The target was the bacterial cytotoxic translational repressor of a toxin-antitoxin stability system.

Target sequence: MSQGNPPYAVVLTRAAARGLSKLPKKDLERILAKAQGLEDNPRPRGVEKLTDRGERYRIRSGDYRIVYLIDDEERLVEIETIGNRRDVYRE

Starting nanobody, numbered sequentially along the chain: QLQLVESGGGLVQAGGSLRLSCTASGFTGSMGWFRQGPGKEREFVASIILLIDYTYYADSVKGRFTISRDNAKNTLYLQMNSLKSEDTAVYYCAASGRLATRLLREIAYWGKGTRVTVSS

Structure prediction before any mutation:
């Protein structure tokens, strides 16, 4: 039984959305499904917390990484970066 | 200033169909449909992230409702098939400045609503 909290909002930055729009449709769909899953569980198994900054987290989907911020008070997940392992460091 | 103008509501028998329309000019964030049934809170129905043309649905309408957009006409549609009495509600077109999937508190603009009544 949940302690009564609603799902998190998952939002994309414009940079993340623009990056998604350039991906093959199959990759875009898979990554969005993973991101949408963060609504119900913003810290899934296998998530990595990035210790260099506050509440930043990273999950993987194939060759891509999704980096996001969690604001538990506002129940908000903001997708900061989506990209291939090499391309993420170029941003 | 963004204005949302809804149309298409009405009375329909259970099992029937309706298509709602919402005209909005110049918006590039996320758009969607919400509804408020008698004695209930306003709830999410469907949304689309305009930049990437990706859609989301509430479980209660998945497979029966289809959200779509005609970019040339700046019109958002909600095709509602296989309507049930529990779909009776005031339906609201909504827009968010964020590229959100489906949250009420992310909505910056609301239409006035169009009533859908599903009779048995």
């Amino acid at each position: 039984m949940s302690q009564g909290n609603p799902p998190y909002a998952v939002v994309l930055t414009r940079a993340a959305a623009r990056g998604l729009s350039k991906l093959p449709k199959k990759d875009l769909e898979r990554i969005l499904a993973k991101a949408q899953g963060l609504e119900d569980n913003p810290r899934p198994r296998g998530v990595e917390k990035l210790t260099d900054r506050g509440e930043r987290y990273r999950i993987r989907s194939g060759d891509y990484r999704i980096v996001y911020l969690i604001d538990d008070e506002e129940r908000l997940v903001e997708i900061e970066t989506i990209g291939n392992r090499r391309d993420v460091y170029r941003e | 200033q963004l204005q949302l103008v809804e149309s298409g509501g009405g009375l329909v028998q259970a099992g029937g169909s309706l298509r709602l329309s919402c005209t909005a000019s110049g918006f590039t964030g996320s758009m969607g449909w919400f509804r408020q049934g008698p004695g209930k809170e306003r709830e999410f129905v469907a949304s689309i992230i305009l930049l990437i043309d990706y859609t989301y649905y509430a479980d209660s309408v998945k497979g029966r409702f289809t959200i779509s957009r005609d970019n040339a006409k700046n019109t958002l549609y909600l095709q509602m098939n296989s309507l049930k009495s529990e779909d009776t509600a005031v339906y609201y077109c909504a827009a968010s400045g964020r590229l959100a999937t489906r949250l009420l508190r992310e909505i910056a603009y609301w239409g006035k609503g169009t009533r859908v009544t599903v009779s048995s």

The structures and the effect of every mutation were computed predictions, not measurements.

The first mutant, A100L, enlarged a residue in the binder's CDR3 loop that had only grazed target Val10 and Val11. It was expected to bind more weakly than the starting design, which remained the running best. Leu100 lay against target Gln36, on a helix, which suggested that the larger side chain did not settle beside the strand where alanine had been.

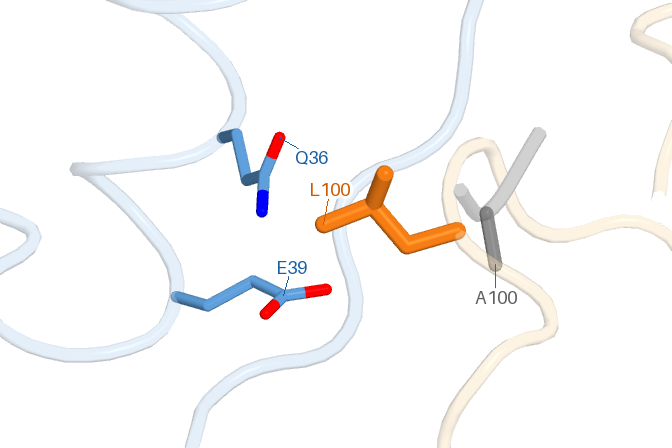
A100L near target Gln36 and Glu39, with the old binder laid onto the new pose, the old side chain gray, the new one orange and target residues blue. Each close-up shows one of several predicted models, with close polar atoms joined by dashes; the text counts only contacts that most of the models share.

L51I+Y54R+R102S changed three contact residues. In CDR2, Leu51 had rested on target Ala17, and Tyr54 on target Leu28, Glu29 and Leu32; in CDR3, Arg102 had formed a salt bridge with target Glu39. The combination was predicted to be strongly unfavorable for binding. The mutant could not be placed reliably. Putting a charge beside two leucines while removing a salt bridge was a plausible cause.

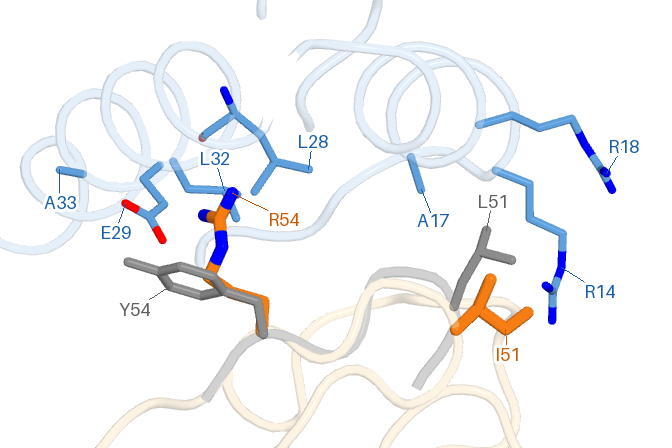
L51I+Y54R laid onto the earlier pose, with target Ala17, Leu28, Glu29 and Leu32.

Y54N+L103R+E106D replaced the same tyrosine and two peripheral binder residues: Leu103 had brushed target Pro7, and Glu106 had brushed target Ala9, Val11 and Leu76. The binder bearing these mutations was predicted to stick to the target worse than the running best. No dependable binding arrangement emerged. Small, polar asparagine probably covered the target's leucines poorly, though its effect was not isolated.

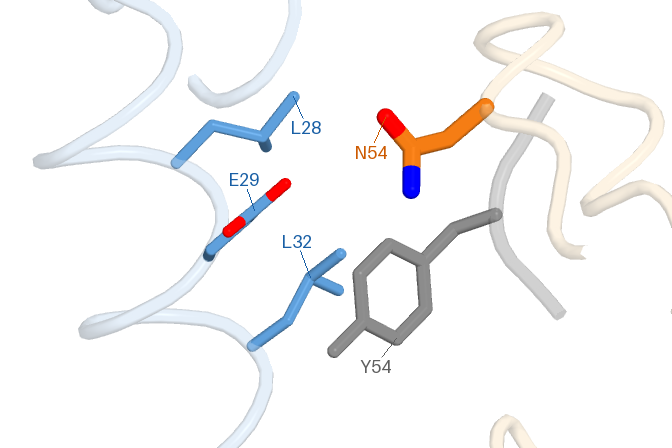
Y54N beside target Leu28, Glu29 and Leu32.

R98E reversed the charge of a CDR3 residue that had leaned on target Val11. With this mutation, recognition of the target was predicted to improve, and the mutant became the running best. Glu98 kept the Val11 contact. Elsewhere, binder Ile52 reached target Leu28, binder Thr101 met target Gln36, and binder Tyr54 exchanged its contact with Glu29 for a hydrogen bond to Gln36. An acid may have better suited this arginine-rich target, but no new salt bridge appeared to support that idea.

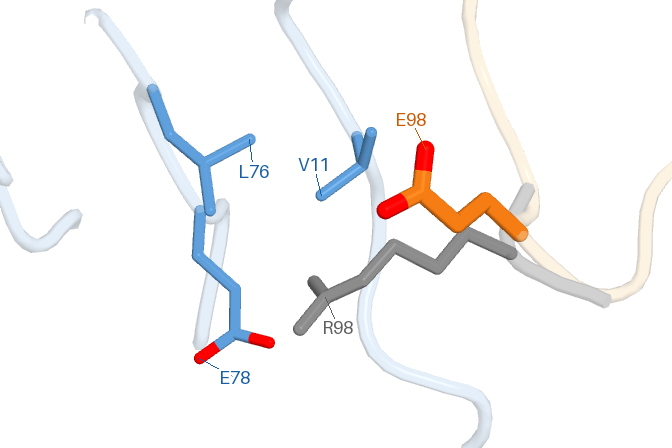
R98E with target Val11, Leu76 and Glu78.

L99N+T101S+R102K altered the stretch of CDR3 that ran along the target strand. Binder Leu99 and Thr101 had made backbone hydrogen bonds with target Leu12 and Val10, respectively. Leu99 had also nestled against Leu12 and Arg14, and Arg102 had paired with target Glu39. The set was a large predicted loss for binding and left the binder's position uncertain. Since the other two mutations were conservative, the polar asparagine was a reasonable but unproven suspect.

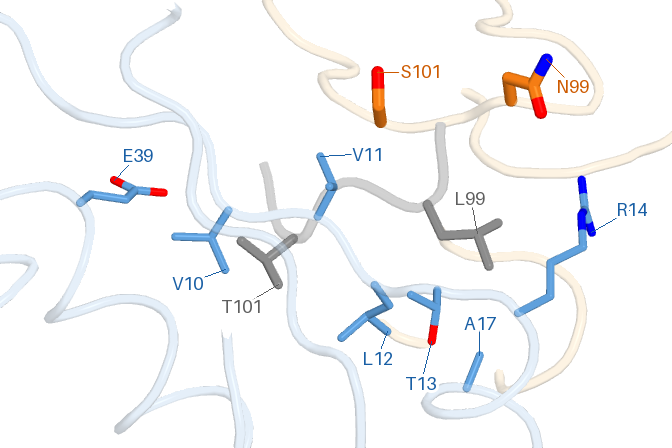
L99N+T101S laid onto the earlier pose, with target Val10, Leu12 and Arg14.

In Y54F+T101Q+L104I, the binder's original Tyr54 had touched target Leu32 and hydrogen-bonded to Gln36, its Thr101 had sat against Val10 and Gln36, and its Leu104 had skimmed Glu39. This mutant was expected to bind far more weakly than the running best. Its contacts could not be assigned with confidence. A long, polar glutamine may have fitted badly between the target's strand and helix, but the three mutations were not separated.

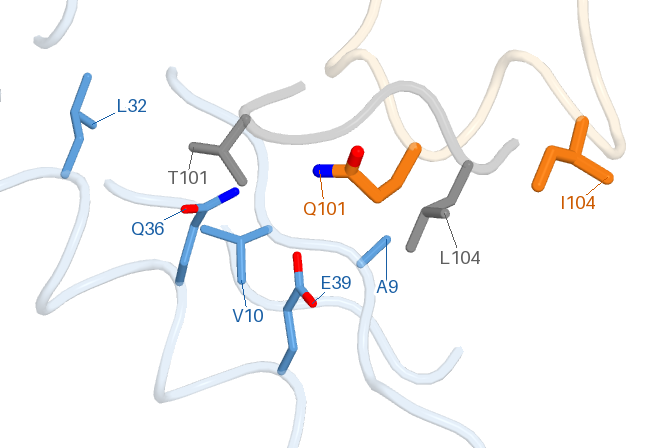
T101Q+L104I laid onto the earlier pose, with target Ala9, Val10, Gln36 and Glu39.

A100Y put an aromatic ring in place of the binder alanine that lightly touched target Val10 and Val11. It was computed to be highly unfavorable for binding. No convincing pose was found. As with leucine, the likely difficulty was that this version of the loop could not accommodate a bulky residue while lying along the strand.

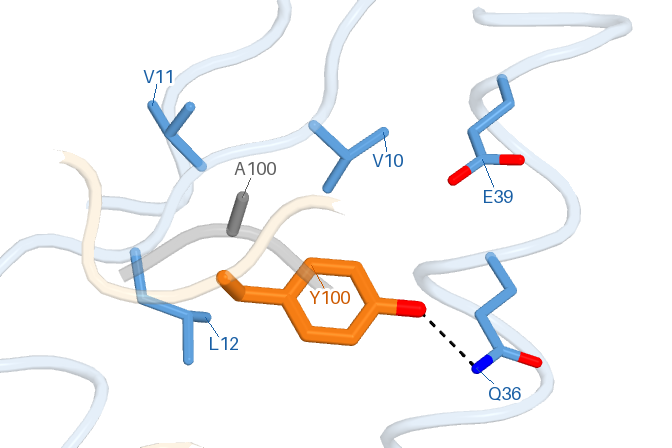
A100Y with target Val10, Val11, Leu12, Gln36 and Glu39.

L99F+A100Y+R105K combined that tyrosine with mutations at binder Leu99, which had contacted target Leu12 and Arg14, and binder Arg105, which had lain on Ala9. The resulting binder was predicted to stick far worse than the running best. Phe99 and Tyr100 both pressed on target Leu12, while Lys105 scarcely reached Pro7. The backbone bond from position 99 to Leu12 vanished, as did hydrogen bonds from binder Thr101 to Val10 and binder Tyr54 to Gln36. Disturbed strand pairing seemed the likeliest explanation.

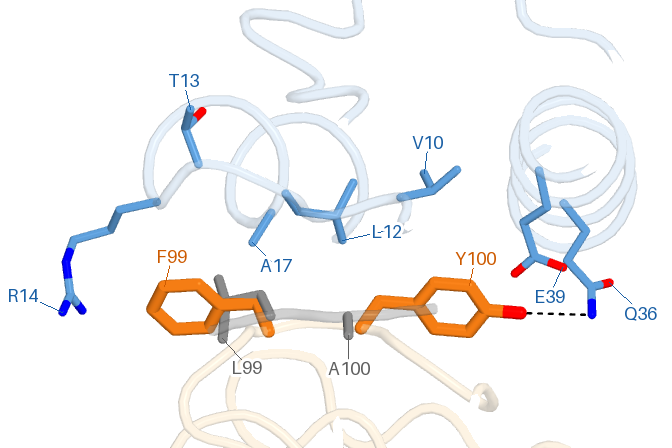
L99F+A100Y with target Val10, Leu12, Arg14 and Ala17.

T28Y enlarged a CDR1 residue at the fringe of the interface, in faint contact with target Arg14. Recognition of the target was predicted to deteriorate. Although an aromatic ring can stack against arginine, Tyr28 made only the same marginal contact, so the contacts did not explain the decline.

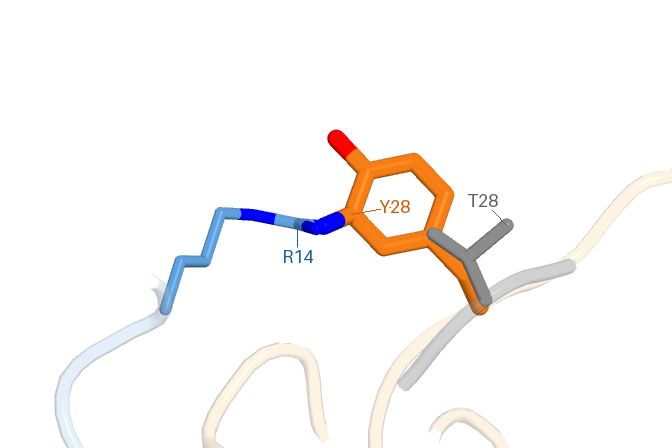
T28Y beside target Arg14.

G29A+I49V added a methyl group to binder Gly29, which had grazed target Arg14, and shortened binder Ile49, which had grazed target Leu12. The pair was a major computed loss for binding, with no trustworthy placement of the binder. Neither old residue had offered much contact, so the cause may have been indirect, with glycine's flexibility or isoleucine's bulk helping to shape the loops.

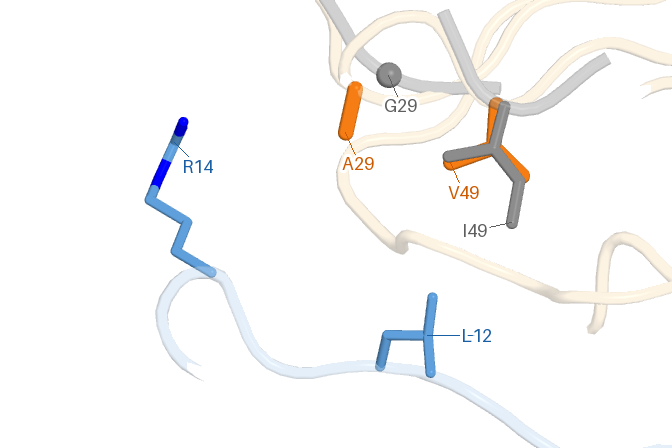
G29A+I49V with target Leu12 and Arg14.

I49R+I52D+Y56W changed binder Ile49 again, together with Ile52, which had lain against target Ala17, Ser21 and Leu28, and Tyr56, which had covered target Gln36. The expectation was for much weaker binding than the running best. No reliable complex resulted. Burying charges against a largely nonpolar surface is costly, which could have counted against the arginine and aspartate, although the larger tryptophan might also have contributed.

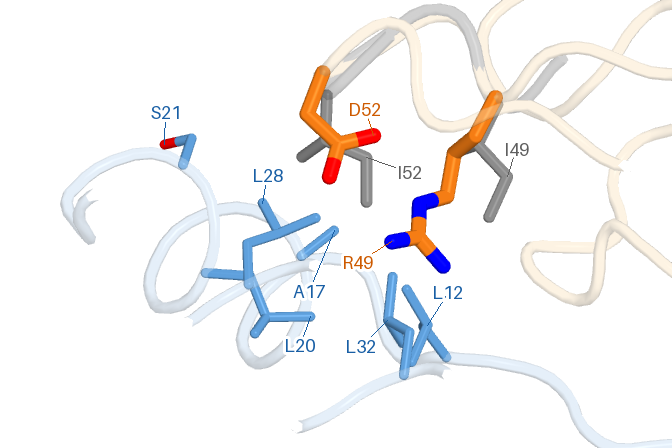
I49R+I52D laid onto the earlier pose, with target Leu12, Ala17, Leu20, Ser21 and Leu28.

L99F+T101L replaced both binder residues that paired with the target strand. Leu99 had contacted target Leu12 and Arg14; Thr101 had contacted Val10 and Gln36, with an additional hydrogen bond to the Val10 backbone. The pair was predicted to be favorable for binding and joined R98E in the running best. Both backbone-to-backbone bonds survived. Phe99 extended to target Ala17, and Leu101 gave up threonine's extra bond but fitted against Val10, Leu12 and Ala35. Binder Leu51 gained target Arg18 and Ser21, while binder Ile52 traded Leu28 for Leu32. Together, the larger hydrophobic side chains probably filled the space between strand and helices more completely.

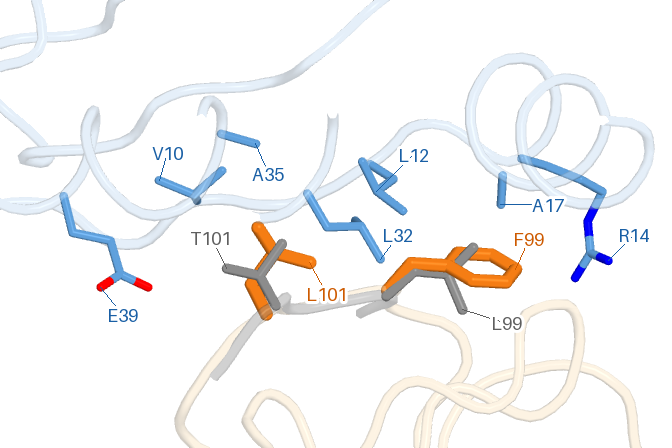
L99F+T101L with target Val10, Leu12, Arg14, Ala17 and Ala35.

A100Y was then made in this new background, where binder Ala100 still only brushed target Val10 and Val11. The mutant was predicted to stick about as well as the running best and was not kept. Tyr100 lay across target Ala9 and Val11, binder Ile52 regained Leu28, and binder Arg105 hydrogen-bonded to the backbone of target Glu74. The added contacts brought no clear benefit, but Phe99 and Leu101 together apparently let the loop tolerate a previously damaging ring.

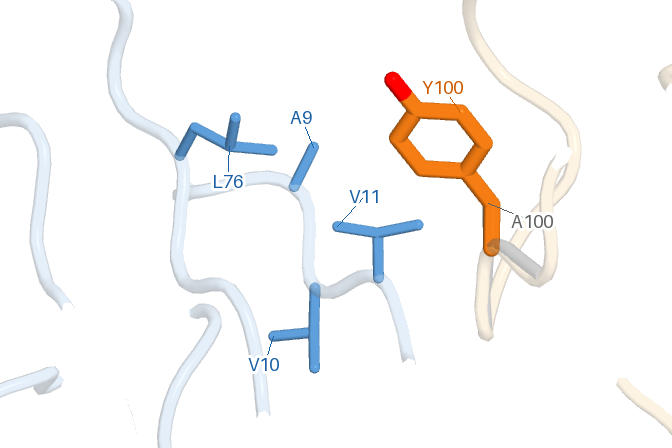
A100Y with target Ala9, Val10, Val11 and Leu76.

I52T placed a smaller, polar side chain where binder Ile52 had sat among target Leu20, Ser21 and Leu32. Modelled recognition of the target deteriorated sharply. The binder shifted, leaving Thr52 against target Leu28. Binder Leu51 lost Arg18 and Ser21, and binder Arg102 no longer rested on Glu39. This single mutation suggested that isoleucine's hydrophobic bulk anchored CDR2 on the helices.

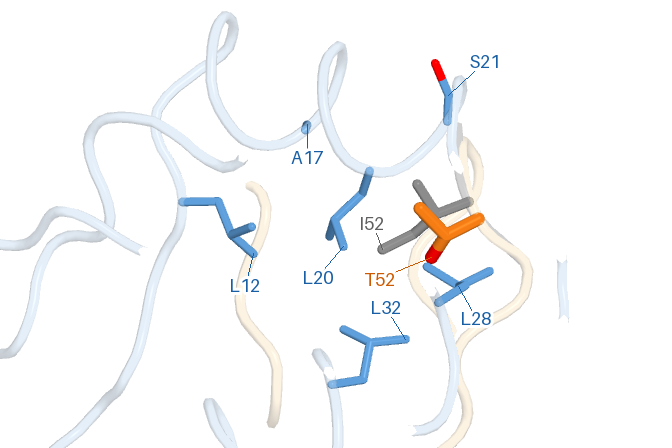
I52T with target Leu20, Ser21, Leu28 and Leu32.

F99S removed the ring of binder Phe99, which had covered target Leu12, Arg14 and Ala17. It was a heavy predicted loss for binding. The pose moved, Ser99 barely reached target Val11, and the backbone bond to Leu12 disappeared. Binder Leu51 and Arg105 also lost contacts. Serine could in principle make the same backbone bond, so the pairing seemed to depend on side-chain packing to hold it in place.

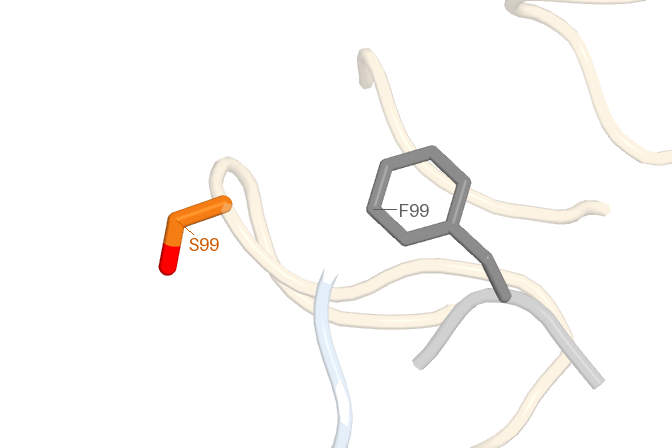
F99S with the old binder laid onto the new pose.

D53G+Y54F+I107N removed the hydroxyl of binder Tyr54, which had touched target Leu32 and hydrogen-bonded to Gln36. Binder Asp53 and Ile107 had made no consistent target contact. This mutant was expected to bind more tightly than the running best and took its place. Phe54 kept Leu32, while Gly53 and Asn107 still had no steady partners. Binder Tyr56 now lay against target Gln36 and Glu39 and hydrogen-bonded to the latter, whereas binder Arg102 lost its salt bridge and binder Arg105 left Ala9. Glycine's flexibility or the missing hydroxyl may have let CDR2 settle differently, but no single mutation could be credited.

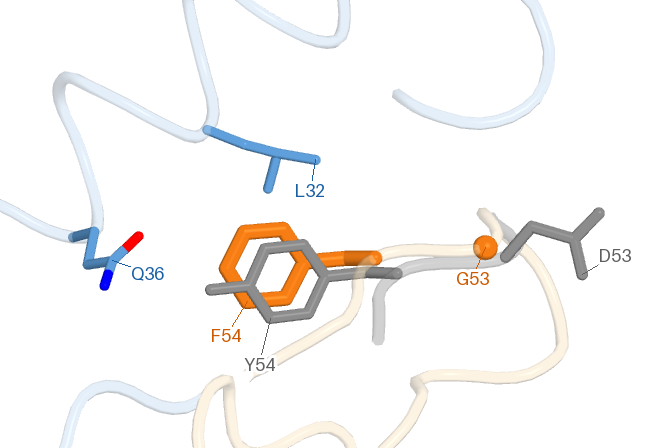
D53G+Y54F with target Leu32 and Gln36.

L50S+F54Y+F99L changed binder Leu50, which had no stable target contact, and reverted two binder residues: Phe54, on target Leu32, and Phe99, on target Leu12, Arg14 and Ala17. The combination was predicted to be unfavorable for binding. Tyr54 recovered its bond to Gln36 and the backbone of binder Gly97 bonded to Arg14, but Leu99 fell short of Ala17 and binder Tyr56 lost Glu39. Those losses may have outweighed the new hydrogen bonds, although an indirect effect of Ser50 remained possible.

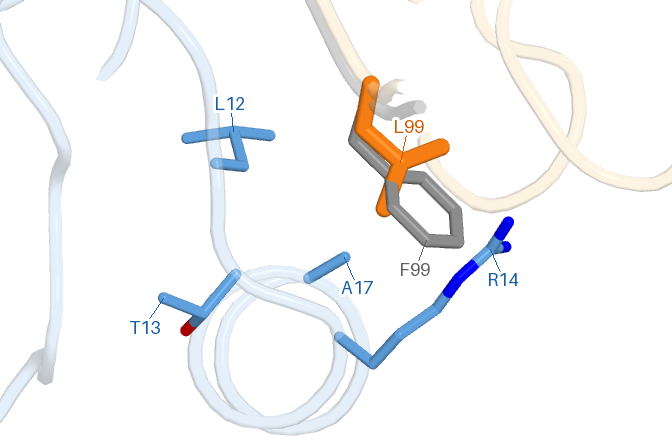
F99L with target Leu12, Thr13, Arg14 and Ala17.

The best design overall carried D53G+Y54F+R98E+L99F+T101L+I107N. It had a confidently modelled interface and was predicted to bind far better than the starting nanobody.

Final sequence: QLQLVESGGGLVQAGGSLRLSCTASGFTGSMGWFRQGPGKEREFVASIILLIGFTYYADSVKGRFTISRDNAKNTLYLQMNSLKSEDTAVYYCAASGEFALRLLRENAYWGKGTRVTVSS

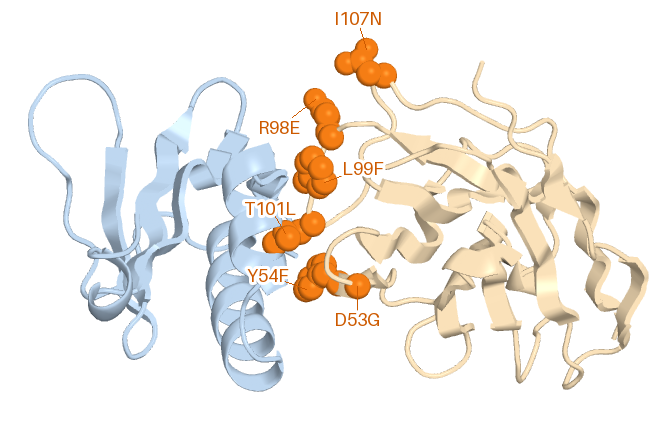
The whole final complex, with the target pale blue, the binder pale orange and side chains that differ from the start as orange spheres.

The predictions favored a binder that paired its CDR3 backbone with target Val10 and Leu12 and supported that pairing with large hydrophobic side chains: Phe99 against Leu12, Arg14 and Ala17, and Leu101 against Val10, Ala35 and Gln36. On the target helices, they favored aliphatic residues at binder positions 51 and 52, particularly Ile52 among Leu20, Ser21 and Leu32. The preferred design also had an aromatic ring at 54 over target Leu32, a tyrosine at 56 hydrogen-bonded to Glu39, and a leucine at 104 on Ala9. Glutamate was preferred to arginine at binder position 98, and the salt bridge from binder Arg102 was dispensable in the final background.

The predictions argued most clearly against small polar residues at binder positions 52 and 99. Bulk at 100 was harmful or at best neutral, depending on its neighbors, and tyrosine at 28 was disfavored. Charges at 49, 52 or 54, serine or glutamine at 101, and G29A+I49V also fared badly, though only combinations were tested. Extra contacts alone did not ensure better predicted binding; the favored designs kept both the strand pairing and the hydrophobic packing on the helices.